# A helical minibinder for the RQC P-site tRNA stabilizing factor

Target, the RQC P-site tRNA stabilizing factor from Bacillota: MRLDKYLKTARILKRREAAKELALQSRIWINDRIAKPSSEVHIGDQIRIRFGYRLLEIQVMDIQKQVSKQNAQTLFEVIKEEKIDEED

Starting binder, 89 residues: ESKITKIIKRRTEELVKEKAIVVERANFEKYSQKELDRVFKRIKKLLSRAMRAHKQAKREGILTKKLKKRIVGIKDILMDLLLKVDALQ

A model of the two together, with the target as the first chain:
């Protein structure tokens, strides 16, 4: 599944375009490598995402074309979440 | 200072000004869905311009630490605004 679609399906982002833009800005890593919007996502992948001043790291637990809002968090497990407070 | 350097610095300052307008009006909670869609597209356009300025500065060999910090700062603020707009849709 494309990275941008996965992030929307997992409800980490509401718009696929927002996920695409985040990847285009080099804010997403898959297994420590810079990802593209079209990067393929596999079960077991570690995805690191820089949300402005927040860093989120997840492990992909499942991949489904559609999931309910209630079941979206079953698609991934949060490994780490930390704040980045520095900006000049 | 070269003419190319002056052009890229001018474009960067234009981006600072346009970003500041979006920040000044970042009362997105009061926006309609049409207004949110419009501002989302505008932020995307500003991000694209910032990315082009960054790439051009790299290509021309004029990306100093100071210029990089300024362009990256613009991109960071715009990306944060885009995420705020996304969260309201």
């Amino acid at each position: 599944m494309r990275l941008d679609k996965y992030l929307k399906t997992a409800r980490i982002l509401k718009r696929r375009e927002a996920a695409k833009e985040l990847a285009l800005q080099s804010r997403i890593w898959i297994n420590d490598r810079i990802a593209k919007p079209s990067s393929e996502v596999h079960i077991g992948d570690q995805i690191r995402i820089r949300f402005g001043y927040r860093l989120l790291e997840i492990q992909v637990m499942d991949i489904q074309k559609q999931v309910s809002k209630q079941n979206a968090q079953t698609l991934f497990e949060v490994i780490k979440e930390e704040k980045i407070d520095e900006e000049d | 200072e070269s003419k190319i350097t002056k052009i890229i610095k001018r474009r960067t300052e234009e981006l600072v000004k346009e970003k500041a307008i979006v920040v000044e009006r970042a009362n997105f909670e009061k926006y309609s869905q049409k207004e949110l869609d419009r501002v989302f597209k505008r932020i995307k356009k500003l991000l694209s311009r910032a990315m082009r300025a960054h790439k051009q500065a790299k290509r021309e060999g004029i990306l100093t630490k100071k210029l990089k910090k300024r362009i990256v700062g613009i991109k960071d603020i715009l990306m944060d605004l885009l995420l705020k707009v996304d969260a309201l849709q």

The site runs from the target's basic loop at K14 and R15, along a helix bearing E17, A18, E21, L22 and Q25, to R27 and the stretch from R50 to Y53. The binder meets it with two helices. On helix 2, D37 and K44 form salt bridges, while F40, L47 and M51 lie along the target helix. On helix 3, D76 pairs with target arginines, M79, L82 and L83 supply nonpolar contact, and D86 reaches the basic loop.

All structures and binding outcomes here are computer predictions, not measurements.

## K41->Q + K44->R + L83->M

For the binder carrying K41->Q + K44->R + L83->M, predicted association with the target is favored over the starting design. Q41 hydrogen bonds to target E17, where K41 had no steady partner. R44 keeps the salt bridge to target E17 and adds one to E21, plausibly because its broad guanidinium can span both acids. M83 retains target F51 and also reaches L22. Credit cannot be divided among the swaps, and all three enter the running best.

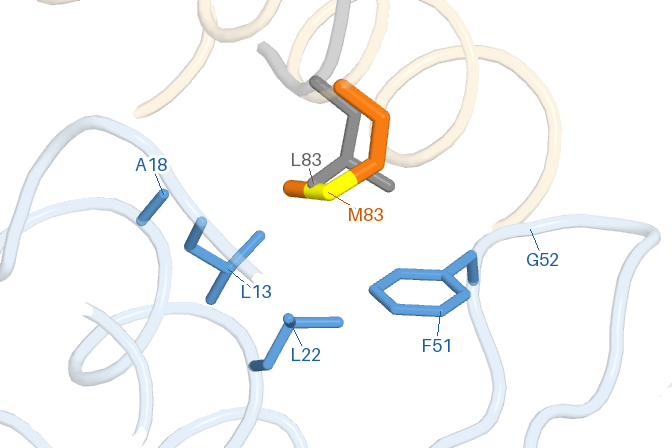
L83->M near target L13, L22 and F51, with the old side chain gray, the new one orange and target residues blue. The close-ups each come from a single predicted structure, whose polar contacts are dashed; the text counts only contacts that most of the models share.

## D86->F

Against the target, the D86->F form is predicted to perform far worse than the running best. Binder D86 hydrogen bonds to the backbone of target K14 and R15, as suits a carboxylate facing a loop's amide groups. Phenylalanine is bulkier and cannot make those bonds, which may be why this candidate has no reliable docked arrangement.

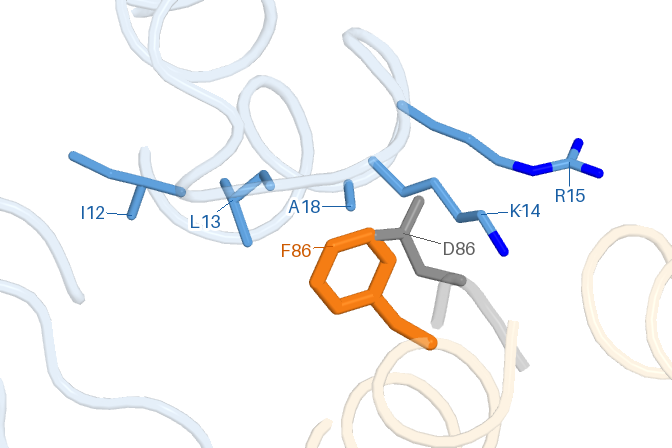
D86->F beside target K14, R15 and A18.

## S48->G

Introduce S48->G and what you get is no real shift in predicted binding. Serine and glycine alike only graze target Q25 from helix 2, so the hydroxyl appears to contribute little. The running best keeps S48.

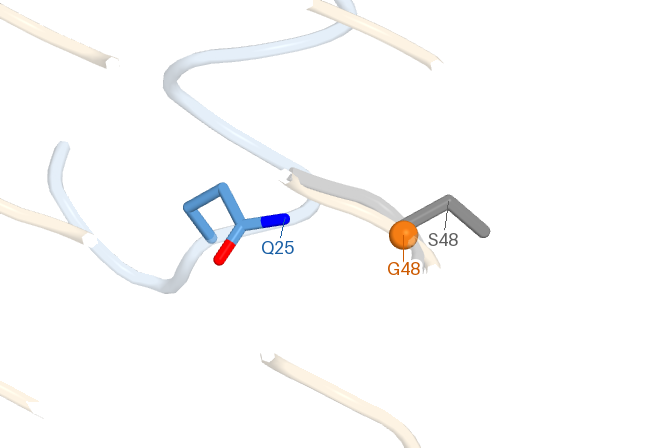
S48->G beside target Q25.

## D86->P

With D86->P, predicted association is strongly disfavored relative to the running best, and the binder's placement becomes uncertain. Proline cannot replace the aspartate's bonds to the backbone of target K14 and R15, and may also distort the end of helix 3. The missing carboxylate is the simplest explanation covering both proline and phenylalanine.

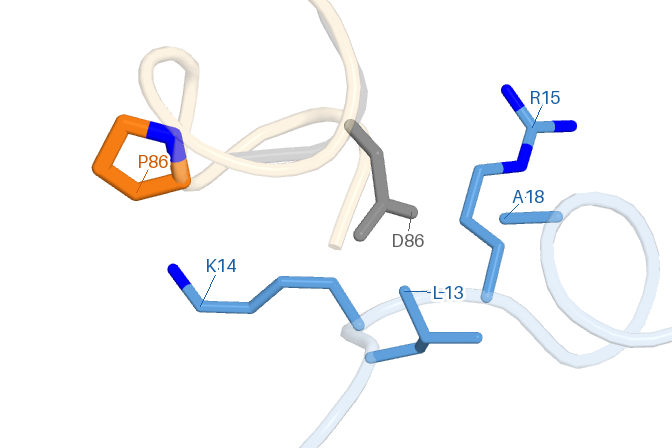
D86->P laid onto the earlier design's pose, near target K14, R15 and A18.

## S48->A + A87->F

The S48->A + A87->F form performs worse than the running best in the prediction. A48 gives up a marginal touch on target Q25. F87 keeps the backbone hydrogen bond to target K14, and its ring finds no new partner. These small changes do not explain the decline.

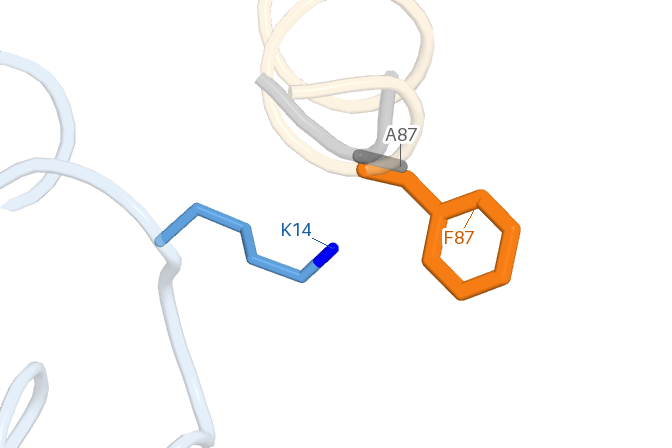
A87->F beside target K14.

## M79->D + Q89->W

Introduce M79->D + Q89->W and the result is a large decline in predicted binding, with no dependable complex. In the running best, M79 lies against target E21, L22, Q25, R27 and G52, while the terminal Q89 hydrogen bonds to target R15. Aspartate would put a charge near a leucine and another acid, and tryptophan would replace a small amide with a large ring. Either could be responsible.

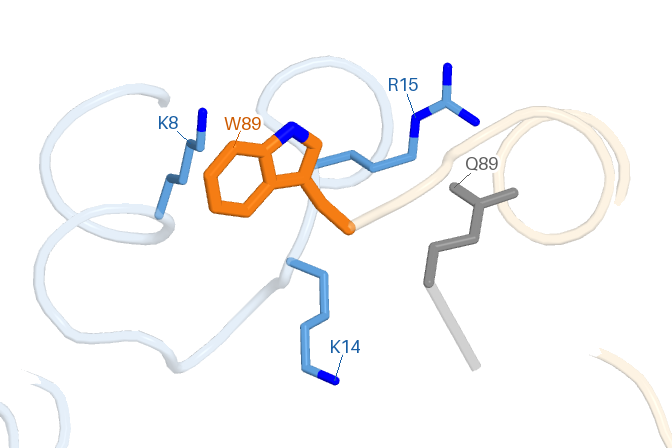
Q89->W laid onto the earlier design's pose, near target K8, K14 and R15.

## F40->E + M79->Y + M83->Q

For the candidate carrying F40->E + M79->Y + M83->Q, modelled association is heavily disfavored relative to the running best. Before the swaps, F40 covers target R15, E17 and A18, M79 sits in the middle of the site, and M83 rests on target L22 and F51. Afterward, no trustworthy placement emerges. Making two nonpolar contacts polar while stiffening a third probably spoils the fit, though the effects cannot be separated.

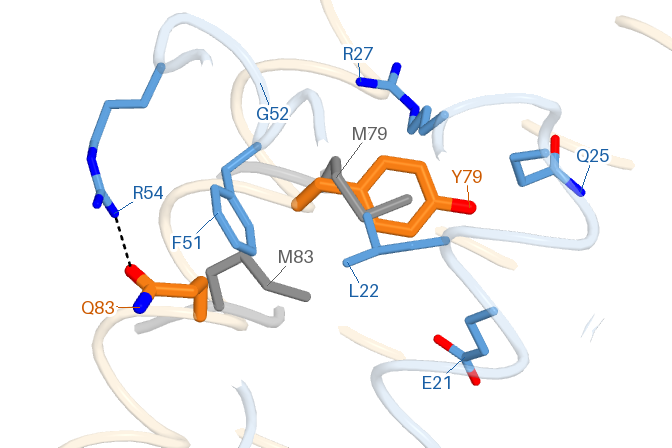
M79->Y + M83->Q among target E21, L22, Q25, R27 and F51.

## D76->P + I77->L + Q89->D

Against the target, the D76->P + I77->L + Q89->D form is expected to perform far worse than the running best. P76 loses the salt bridges to target R27 and R50, although it and L77 both touch target Y53. D89 trades a hydrogen bond to target R15 for a salt bridge to K14, and binder L47 comes away from target Q25. The new contacts apparently cannot offset the losses, and proline may also strain helix 3.

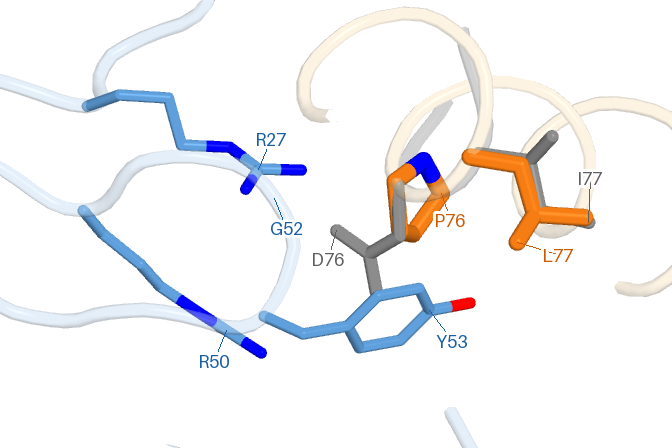
D76->P + I77->L near target R27, R50 and Y53.

## R44->V + D80->N + D86->Y

Introduce R44->V + D80->N + D86->Y and predicted binding falls steeply, leaving the bound geometry unresolved. Valine cannot reproduce R44's salt bridges to target E17 and E21, N80 removes a charge beside target Y53, and tyrosine replaces the carboxylate that holds the target's basic loop. The earlier single swaps at binder position 86 suggest that this last change could suffice.

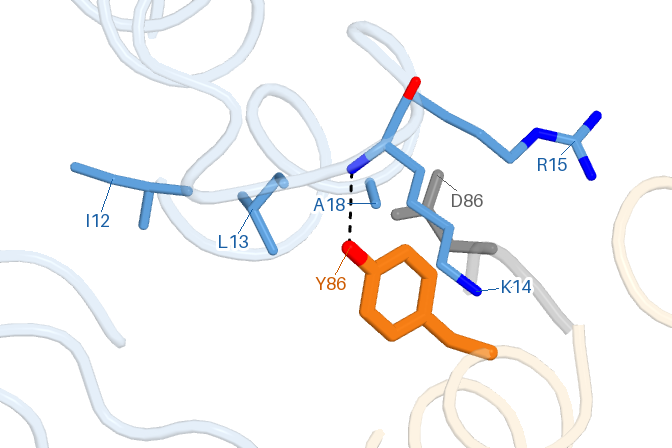
D86->Y beside target K14, R15 and A18.

## F40->V + L47->Q

For the binder carrying F40->V + L47->Q, computed association is strongly disfavored relative to the running best. V40 loses the ring's contact with target R15, E17 and A18. Q47 hydrogen bonds to target Q25 but gives up leucine's packing against E21 and Q25. Binder D37 also loses target R15, and binder Q41 and R44 lose target E17, suggesting that these nonpolar side chains help seat helix 2 for its polar bonds.

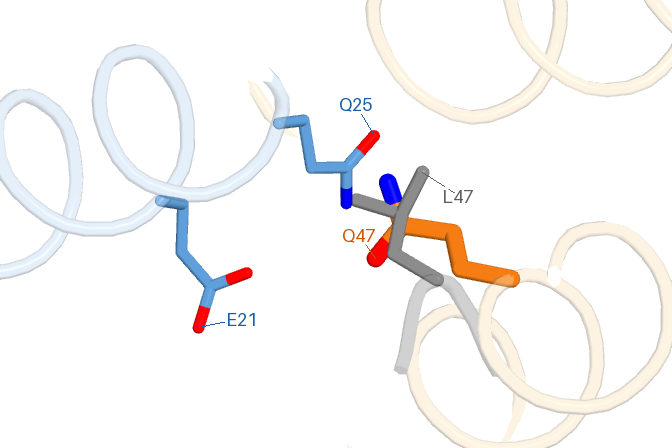
L47->Q beside target E21 and Q25.

## D76->N + A87->E

The D76->N + A87->E form is predicted to perform better than the running best. N76 exchanges the salt bridges to target R27 and R50 for a hydrogen bond to R27, and now touches G52 as well as Y53. Binder D80 gains a hydrogen bond to the backbone of target G52, and binder M79 shifts from target E21 to F51. Binder E87 keeps the backbone bond to target K14, while Q89 drops its bond to target R15.

A closer fit against the target's F51 to Y53 loop may outweigh the lost charge pairs, though glutamate near the basic loop could also help. Both swaps are carried forward.

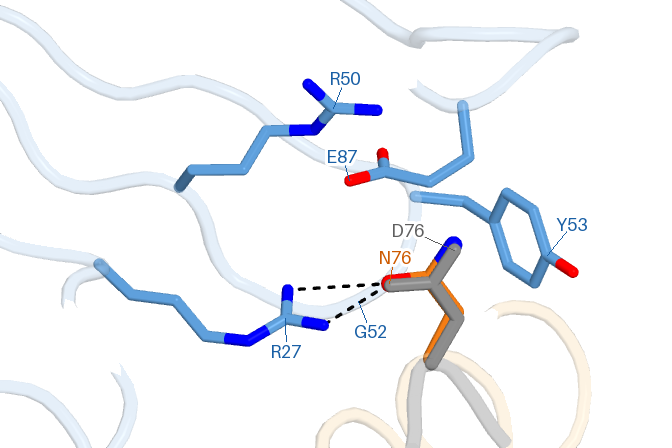
D76->N near target R27, R50, G52 and Y53.

## D37->Q + F40->A + M51->S

Introduce D37->Q + F40->A + M51->S and you get a decline in predicted binding. Q37 loses the salt bridge to target R15, A40 makes no lasting contact, and S51 replaces packing against target Q25 with a hydrogen bond. Binder Q41 and R44 also lose their bonds to the target's acids. Helix 2 again sheds polar contacts when F40 shrinks, though neither candidate isolates that swap.

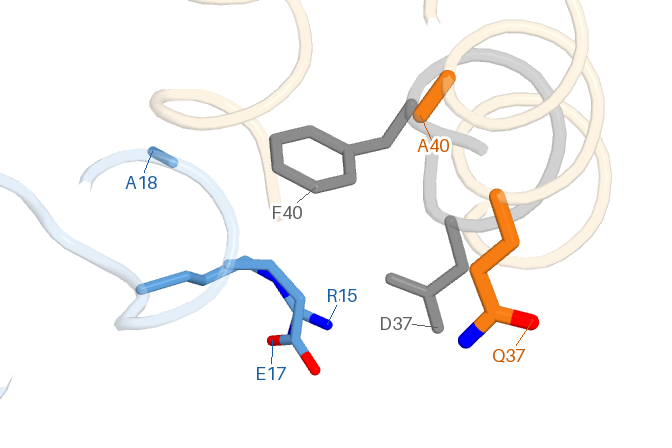
F40->A + D37->Q near target R15, E17 and A18.

## S48->A + N76->A

With S48->A + N76->A, predicted association is heavily disfavored relative to the running best. Position 48 remains peripheral, while A76 keeps target Y53 but loses R27 and G52. Binder M79 parts from target R27 and F51, and L47 loses its backbone bond to target Q25. Since glycine is tolerated at 48, the missing amide at 76 is the likelier cause.

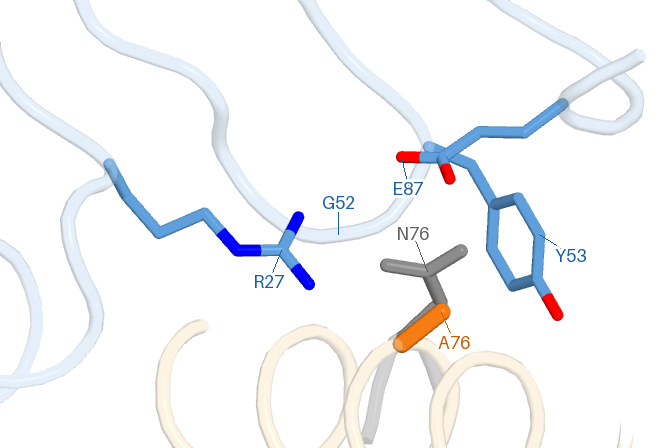
N76->A near target R27, G52 and Y53.

## K75->G

Against the target, the K75->G form performs better than the running best in the prediction, and the swap is kept. On helix 3, K75 only brushes target Q25 and R27, and G75 only brushes target R27, so no new contact explains the gain. Removing a long, positive side chain near that arginine may relieve repulsion or crowding.

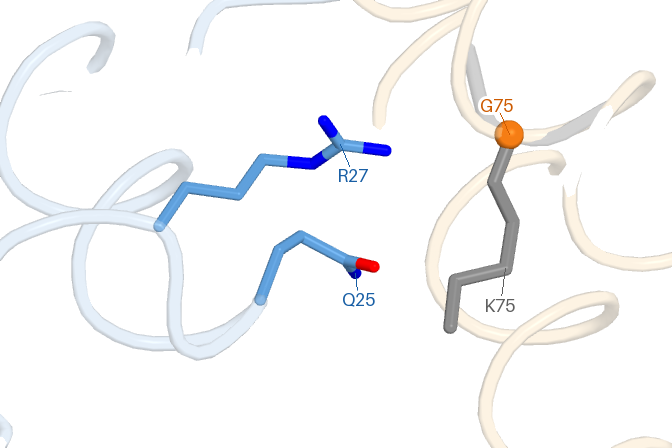
K75->G beside target Q25 and R27.

## R44->A + M79->R

Introduce R44->A + M79->R and what follows is a large drop in modelled binding. A44 still touches target E21 but forms no salt bridges. R79 hydrogen bonds to target Q25, yet loses L22 and G52 and brings its positive charge close to R27. Binder L47 also loses contact with target E21. Lost attraction and added repulsion may both contribute.

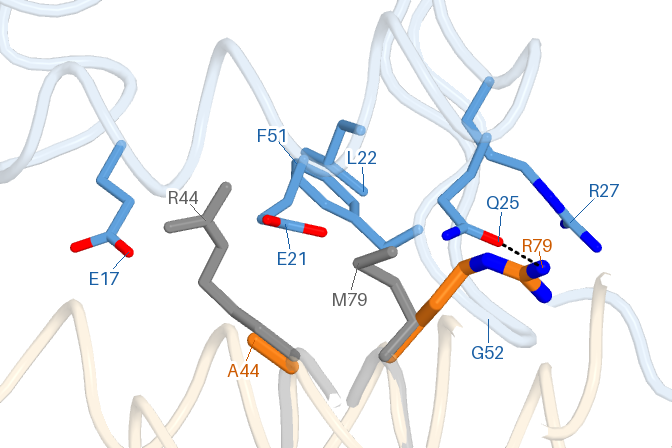
M79->R + R44->A among target E17, E21, Q25, R27 and F51.

## D37->V + D80->L + E87->D

For the binder carrying D37->V + D80->L + E87->D, predicted association is strongly disfavored relative to the running best, with no settled binding mode. Valine cannot keep D37's salt bridge to target R15. Nor can leucine accept the hydrogen bonds that D80 now receives from the backbone of target G52 and Y53. Binder position 87 stays acidic and had bonded to target K14 through its backbone, so that swap seems the mildest.

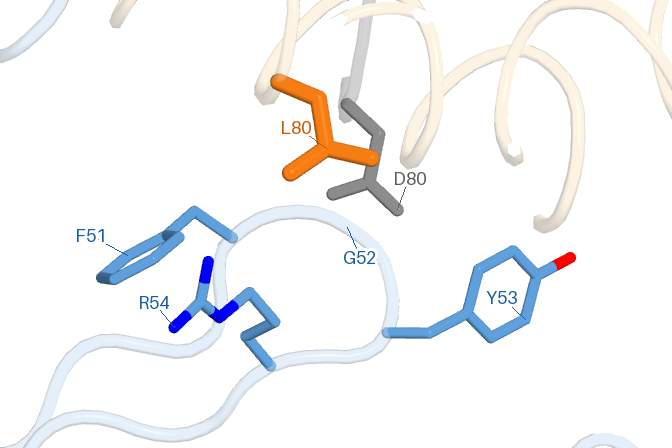
D80->L beside target F51, G52, Y53 and R54.

## R44->Q + N76->K + D86->S

The R44->Q + N76->K + D86->S form is computed to perform far worse than the running best and cannot be placed reliably. Q44 removes the charge facing target E17 and E21, K76 would put a positive charge by target R27, and S86 is probably a poor substitute for a carboxylate at the backbone of target K14 and R15.

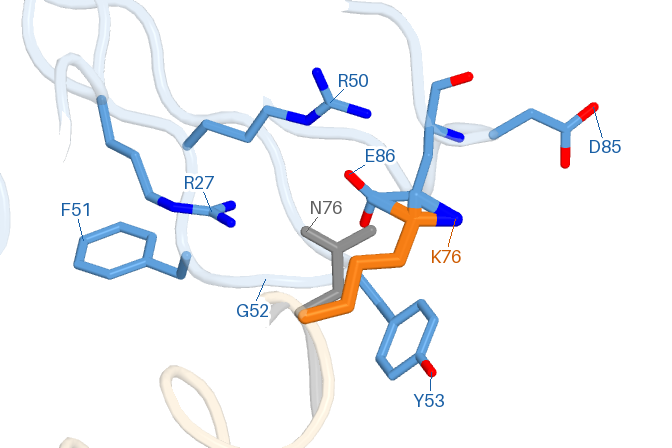
N76->K near target R27, R50, G52 and Y53.

## R44->Q

Introduce R44->Q alone and there is essentially no shift in predicted binding. Q44 gives up the salt bridges but hydrogen bonds to target E21 and still lies against it, while binder Q41 loses target E17. Positive charge at 44 thus appears dispensable, which points to positions 76 and 86 in the previous candidate. The running best retains R44.

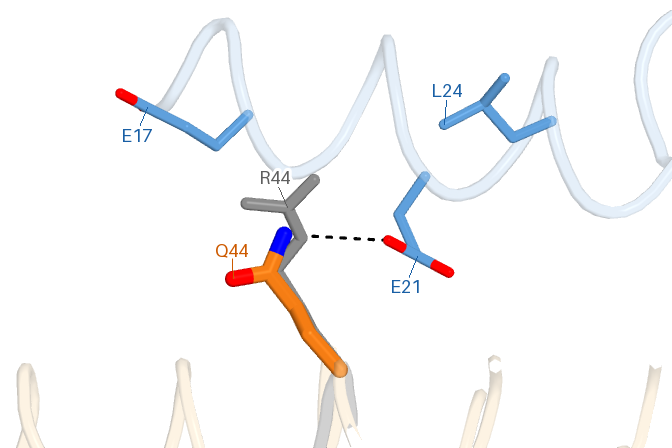
R44->Q near target E17, E21 and L24.

## The design with K41->Q + K44->R + K75->G + D76->N + L83->M + A87->E

The best design overall is the candidate that adds K75->G to the earlier retained swaps. It is predicted to bind far better than the start, with a well-defined modelled interface.

Final sequence: ESKITKIIKRRTEELVKEKAIVVERANFEKYSQKELDRVFQRIRKLLSRAMRAHKQAKREGILTKKLKKRIVGIGNILMDLLMKVDELQ

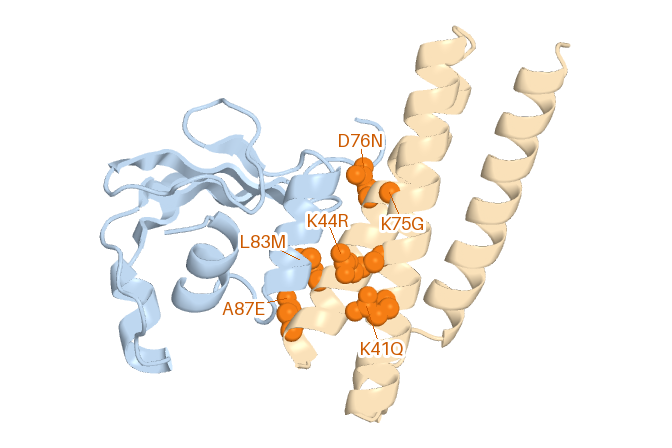
The final complex, with the target pale blue, the binder pale orange and side chains that differ from the start as orange spheres.

## What this target wants from a binder

The predictions favor a helix 3 held by polar bonds on either side of a nonpolar center. The clearest requirement is aspartate at 86, facing the backbone of target K14 and R15. Combined swaps support a hydrogen bond acceptor at 76 for target R27, with asparagine in the best design, and aspartate at 80 for the backbone of target G52 and Y53. They also support flexible, nonpolar methionines at 79 and 83 over target L22 and F51. Glycine is preferred to lysine at 75.

On helix 2, combined swaps favor large nonpolar residues at 40 and 47, alongside D37 for target R15. Position 44 accepts arginine or glutamine, both able to bond to target E21, and position 48 tolerates serine or glycine.

The predictions argue against replacing D86, shrinking F40, putting a charge at 79, placing proline in helix 3, or bringing positive side chains near target R27.